The target is an HTH domain-containing protein from Enterobacterales, possibly just one domain of it.

Its sequence: MASRRKSELEQMVIEVLKRSKEPLSLLKITEKIIEVAPSLLRGATPSNSLYSIIYKREKRREADGDAAVFLRLNKGRLVYYTLADKKK

The starting binder, a nanobody numbered sequentially along its chain: QVQLVESGGGVVQAGGSLRLSCAASGSNFDIIFAAWYRQAPGNVRRLVAAIMISRNLPNYEDSVRGRFTISRDNAENTVSLQMNSLKPEDTAIYYCNVVYSDSGTGELDSSWGQGTQVTVSS

Every structure and outcome here is a computed prediction, untested by experiment.

We begin with D30S, in the binder's CDR1 loop, where Asp30 has no lasting contact with the target. According to the structural model, this leaves binding about the same. Serine makes no steady contact either, which probably explains why, although a few contacts elsewhere change. The starting design remains the current lead.

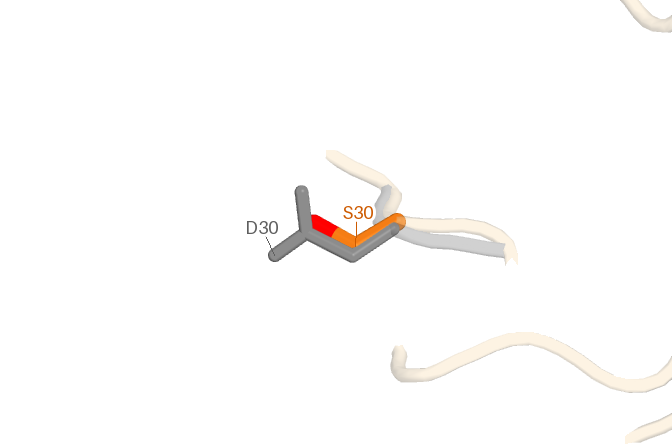
D30S has no target residue near enough to draw; close-ups show old side chains in gray, new ones in orange and target residues in blue. Here and below, any dashes link polar atoms that lie close in one sampled model; the text follows the consensus of the predictions, so the two can differ.

Next is I32Y/D109F. The binder's Ile32, in CDR1, rests against target Glu15 and Arg19, while its Asp109, in CDR3, sits near the like-charged target Glu35. What this pair does, basically, is reduce predicted binding sharply. The model cannot place the binder with confidence, so we have no new contacts to read. Either aromatic ring might be too bulky.

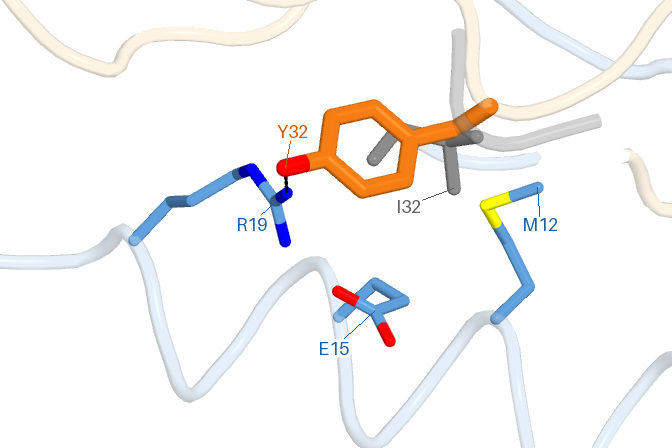
I32Y, with target Met12, Glu15 and Arg19.

Now take A50R, in CDR2, where the binder's alanine only grazes target Glu8. When we evaluate it, the mutation helps predicted binding. The pose shifts, and the arginine forms a salt bridge with target Glu8, hydrogen-bonds to Ser39 and lies against Leu40. A long, positive side chain seems to suit this spot, reaching an acid that alanine can hardly touch. This becomes the current lead.

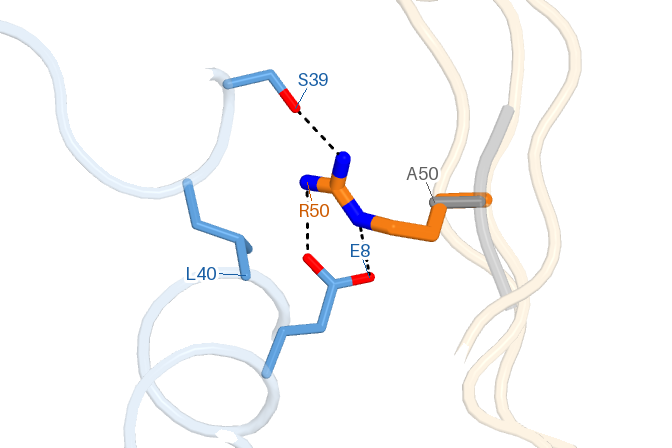
A50R, with target Glu8, Ser39 and Leu40.

On that background we try F29Y, at a CDR1 phenylalanine that does not engage the target. According to the model, binding is essentially unaffected. Tyrosine also stays out of the interface, so its hydroxyl presumably has nothing to offer. We keep phenylalanine.

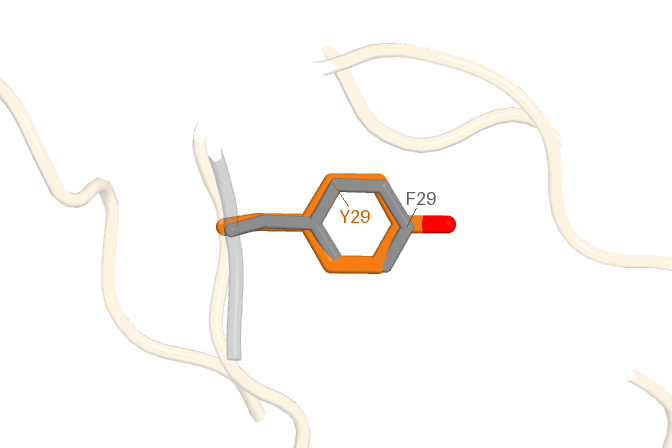
F29Y, with no target residue close enough to show.

E107K reverses a charge in CDR3, where the binder's Glu107 just brushes target Lys32. What it does, basically, is leave predicted binding as it was. The lysine finds no steady partner, suggesting that the original contact matters little. The current lead stands.

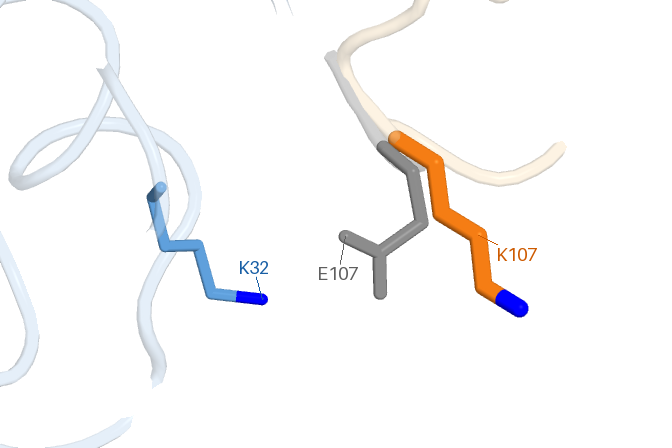
E107K, with target Lys32.

D30S comes up again, now alongside Arg50, with the binder's Asp30 still clear of the target. Evaluated here, it neither helps nor hurts predicted binding appreciably. Serine again makes no lasting contact, as befits a position outside the interface, and we leave it behind.

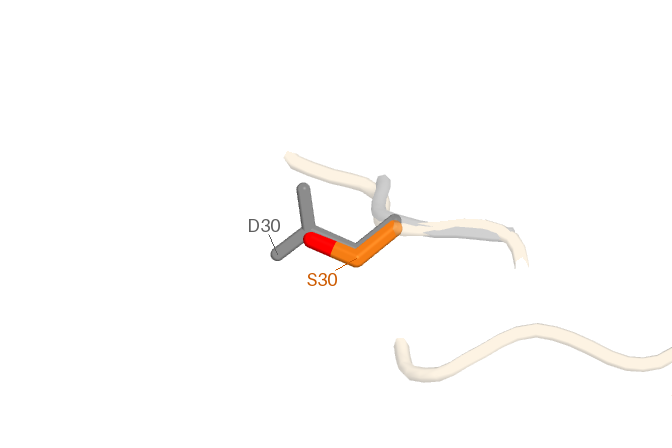
D30S, with no target residue within drawing range.

Then comes I32L/L108I. The binder's Ile32 touches target Glu15. Its Leu108, in CDR3, lies against target Glu15, Val16 and Arg19, with a backbone hydrogen bond to Lys32. According to the model, the pair increases binding. Leu32 still meets Glu15, while Ile108 keeps the leucine's contacts and adds target Met12 and Val36. Branching nearer the backbone may fit this hydrophobic helical surface better, though this trial cannot divide the credit. Both mutations join Arg50 in the current lead.

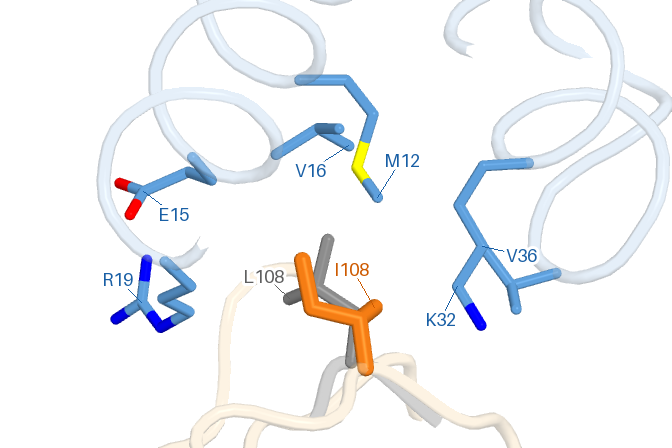
L108I, with target Met12, Glu15, Val16, Arg19, Lys32 and Val36.

P58W changes a CDR2 proline whose backbone hydrogen-bonds to target Arg4. What this does, basically, is cut predicted binding severely. The hydrogen bond survives, but binder Phe33 loses target Glu8, and binder Val99 loses target Met12. Perhaps proline's rigid ring holds the loop in a shape that seats the rest of the interface. Proline stays.

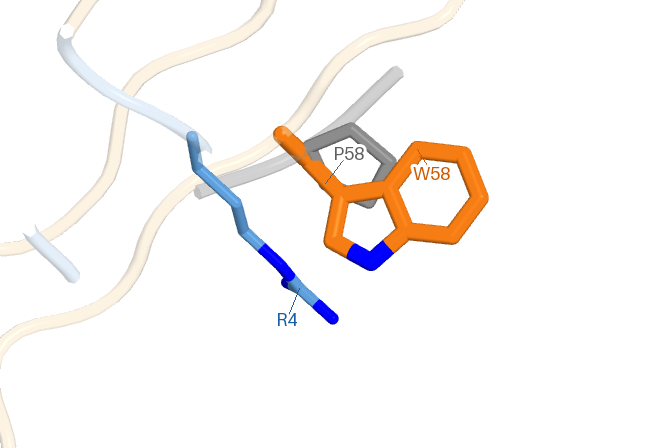
P58W, with target Arg4.

In L32I/G106P, the binder's Leu32 starts out against target Glu15, and its Gly106, in CDR3, skims target Arg19. On evaluation, the pair hurts predicted binding. The replacements make much the same contacts, so those don't explain the loss. Proline might strain the loop, or leucine might be preferable at 32. Neither mutation is kept.

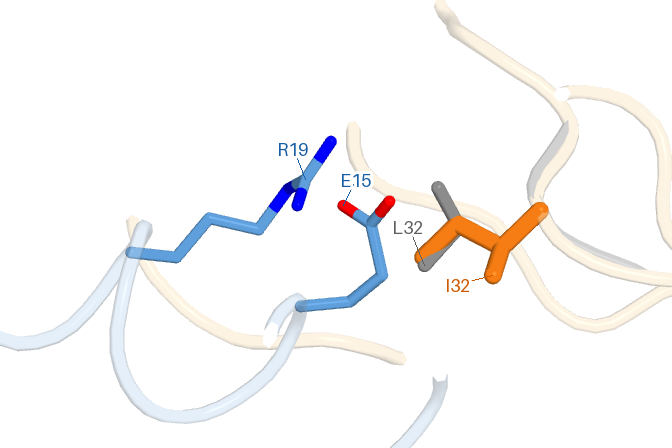
L32I, with target Glu15 and Arg19.

L32I/R50A restores two starting residues, replacing the binder's Leu32, beside target Glu15, and its Arg50, which engages target Glu8, Ser39 and Leu40. According to the model, binding decreases greatly. Ile32 reaches target Met12 and Arg19 as well as Glu15, but Ala50 barely reaches Glu8, and binder Asn59 loses its hydrogen bond to that acid. The missing arginine is the likelier cause, and the current lead holds.

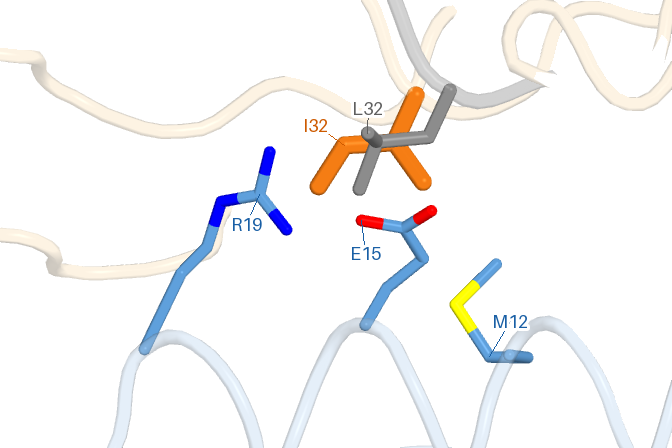
L32I, with target Met12, Glu15 and Arg19.

Now consider I108L alone. The binder's Ile108 spans target Met12, Glu15, Val16, Arg19 and Val36, and its backbone bonds to Lys32. What the reversal does, basically, is reduce predicted binding. Leucine gives up Met12, Val36 and the backbone bond. Because only one residue changes, we can say that isoleucine itself contributes, probably through shape, since the two are isomers. We keep it.

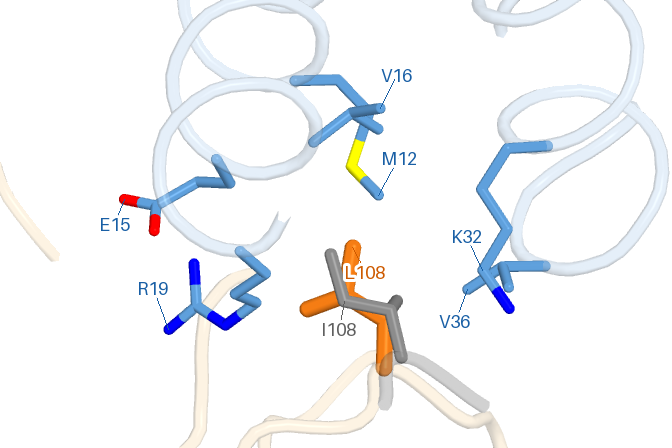
I108L, with target Met12, Glu15, Val16, Arg19, Lys32 and Val36.

We turn to N59R/G106L. The binder's Asn59, in CDR2, nestles against target Met1, Arg4 and Glu8, hydrogen-bonding to the Met1 backbone and to Glu8. Its Gly106 grazes target Arg19. When evaluated, the pair lowers predicted binding. Arg59 gains a salt bridge with Glu8, but loses Met1 and approaches the positive target Arg5, while Leu106 leans on Arg19. Repulsion and lost hydrogen bonds may outweigh the gains, so the pair is dropped.

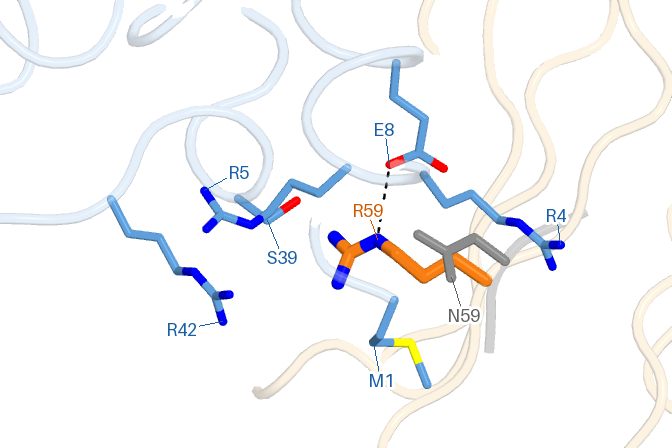
N59R, with target Met1, Arg4, Arg5 and Glu8 among the residues drawn.

N59L/S110V replaces that same hydrogen-bonding asparagine, along with the binder's Ser110, a CDR3 residue touching target Val36. According to the model, this decreases binding. Val110 keeps the Val36 contact. Leu59 sits against target Arg4, Arg5 and Glu8, but its side chain cannot hydrogen-bond. Both replacements at 59 lose the link to target Met1, hinting that the small amide matters, though neither comes alone. The current lead is unchanged.

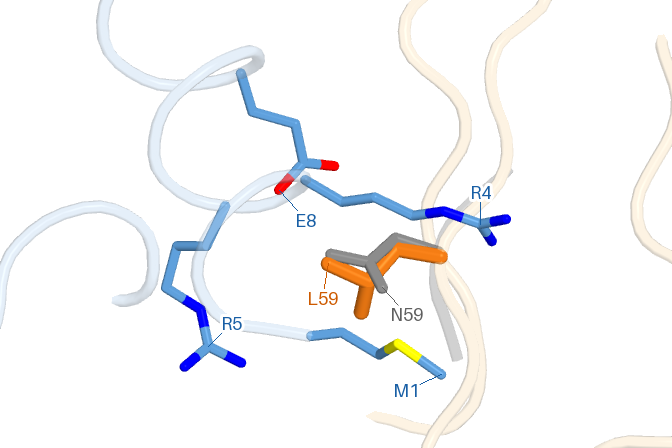
N59L, with target Met1, Arg4, Arg5 and Glu8.

R50Y/P58M alters the binder's Arg50, salt-bridged to target Glu8, and its Pro58, backbone-bonded to target Arg4. What the pair does, basically, is weaken predicted binding. The pose shifts, with Tyr50 hydrogen-bonding to Glu8 and touching target Val36 and Ala37. Met58 has no steady contact, and binder Tyr37 loses its hydrogen bond to target Ser39. A neutral hydroxyl may be a poor substitute for a charge, but losing proline could also be responsible. We retain neither.

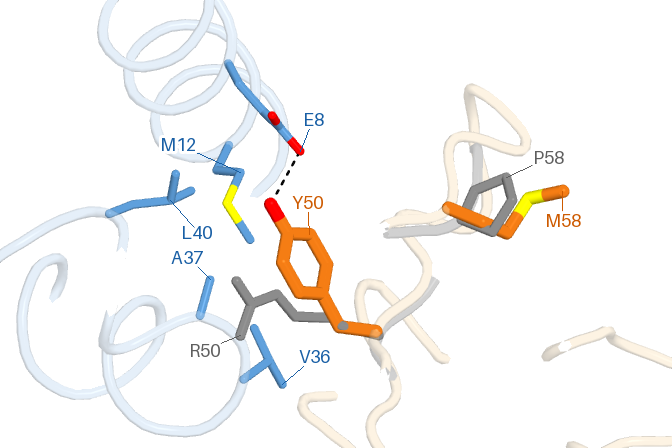
R50Y/P58M, with the old binder laid onto the new pose and target Glu8, Met12, Val36, Ala37 and Leu40.

R50A by itself removes the binder side chain that ties target Glu8 to Ser39 and Leu40. Evaluated alone, it hurts predicted binding badly. The binder adopts a different pose, with alanine merely brushing target Val36. This isolates the arginine's contribution and suggests that it anchors the binder's orientation, so it stays.

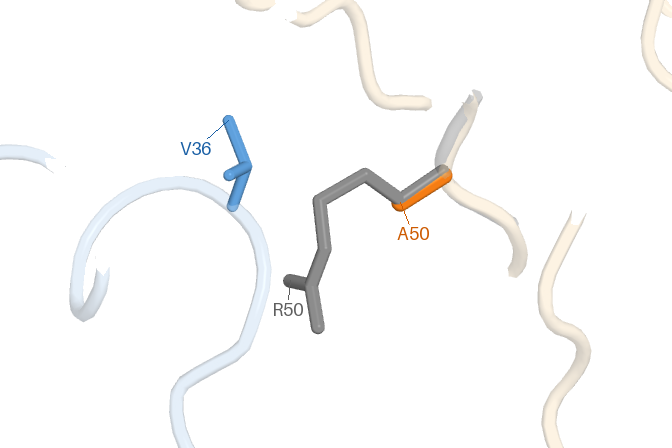
R50A, with the old binder laid onto the new pose and target Val36.

In P58V/S110L, the outgoing binder residues are Pro58, bonded to target Arg4, and Ser110, against target Val36. According to the model, binding falls steeply. Both contacts persist, yet binder Val99 loses target Met12, and binder Ile108 loses target Glu15. The loss at Met12 echoes P58W and may again reflect a reshaped loop, though crowding by Leu110 is possible too. We set the pair aside.

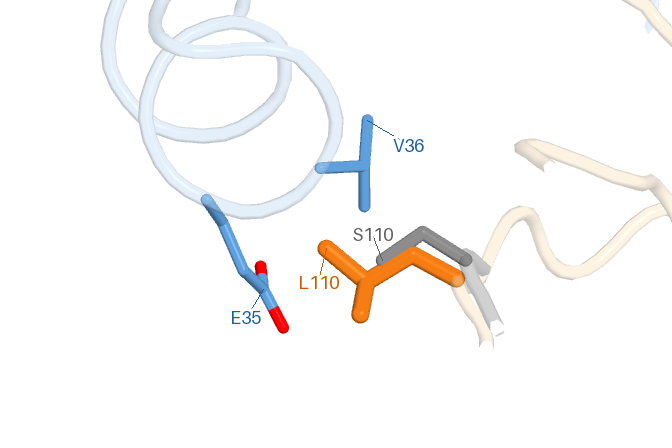
S110L, with target Glu35 and Val36.

P58L/D109E changes the binder's Pro58, with its bond to target Arg4, and its Asp109, near the negative target Glu35. What this does, basically, is lower predicted binding. Glu109 is clear of Glu35 and just brushes target Val36. Leu58, however, loses the backbone bond, and binder Val99 again parts from target Met12. Any relief from repulsion seems too small to compensate, and the current lead remains.

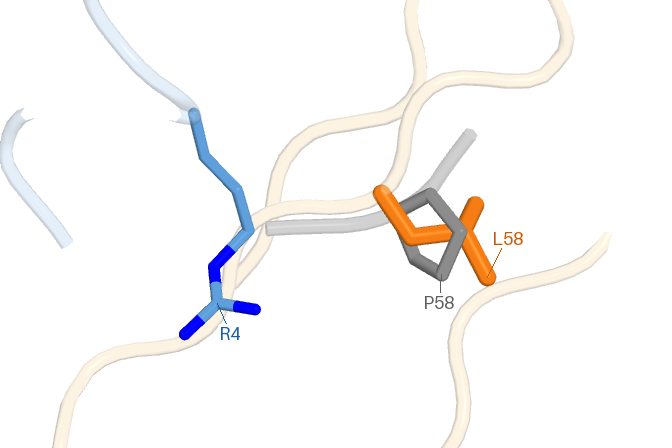
P58L, with target Arg4.

V99L/G106W enlarges two CDR3 residues: the binder's Val99, against target Met12 and Val36, and its Gly106, at the edge of target Arg19. On evaluation, predicted binding suffers heavily. The pose shifts, taking Leu99 to target Lys32 and Trp106 to target Lys21. Even a new salt bridge from binder Asp30 to target Arg19 does not rescue it. Extra bulk at either position may dislodge the loop from its hydrophobic seat, so neither is carried forward.

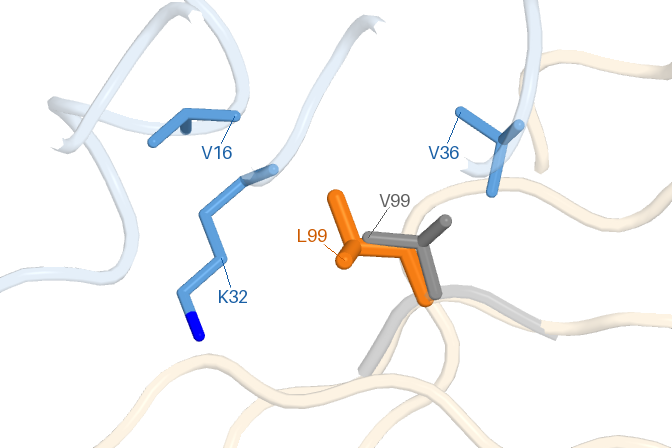
V99L, with the old binder laid onto the new pose and target Val16, Lys32 and Val36.

With M52L/S101T, we change the binder's Met52, in CDR2, which lies along target Glu8 and Gln11, and its Ser101, in CDR3, which hydrogen-bonds to target Arg19. According to the model, binding decreases. Leu52 keeps Gln11 but loses Glu8, and Thr101 touches Arg19 without the hydrogen bond. Branching may cost reach in one case and hydroxyl alignment in the other. Both are discarded.

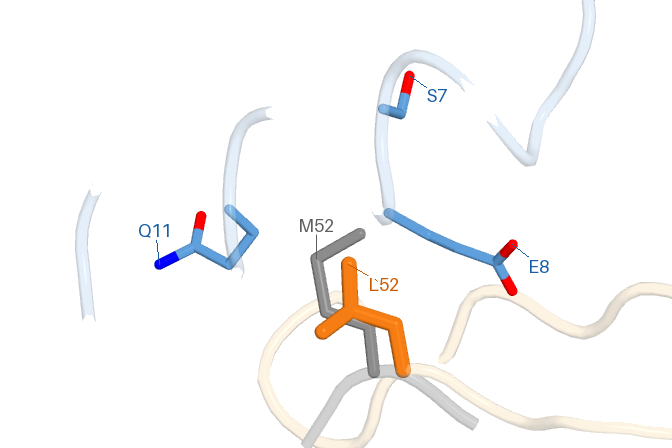
M52L, with target Ser7, Glu8 and Gln11.

The best design overall, then, is I32L/A50R/L108I, with a confidently modelled interface and far better predicted binding than the start.

Its sequence: QVQLVESGGGVVQAGGSLRLSCAASGSNFDILFAAWYRQAPGNVRRLVARIMISRNLPNYEDSVRGRFTISRDNAENTVSLQMNSLKPEDTAIYYCNVVYSDSGTGEIDSSWGQGTQVTVSS

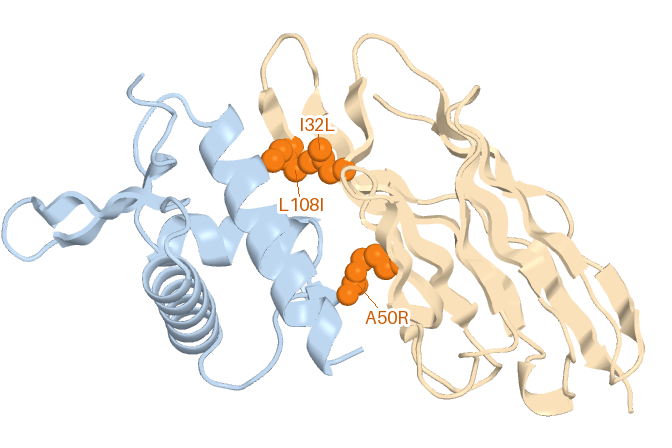
The final complex, with the target in pale blue, the binder in pale orange and the side chains that differ from the start as orange spheres.

So what does this target want? Most clearly, the predictions favor arginine at binder position 50, pairing with target Glu8 and reaching Ser39, and isoleucine at 108, covering the hydrophobic patch of target Met12, Val16 and Val36. They also favor proline at 58, probably for loop shape.

With less certainty, because these mutations come in pairs, they favor a binder with leucine at 32, flexible methionine at 52, hydrogen-bonding asparagine at 59, compact valine at 99, glycine at 106 and small serines at 101 and 110. Binder Phe33 against target Met12 and binder Tyr37 bonded to target Ser39 also carry the interface, but are never varied. The mutations tried at binder positions 29, 30 and 107 make little difference.

The predictions argue against shortening the binder's Arg50, replacing its Pro58 or adding bulk to CDR3, and possibly against placing a positive charge beside target Arg5.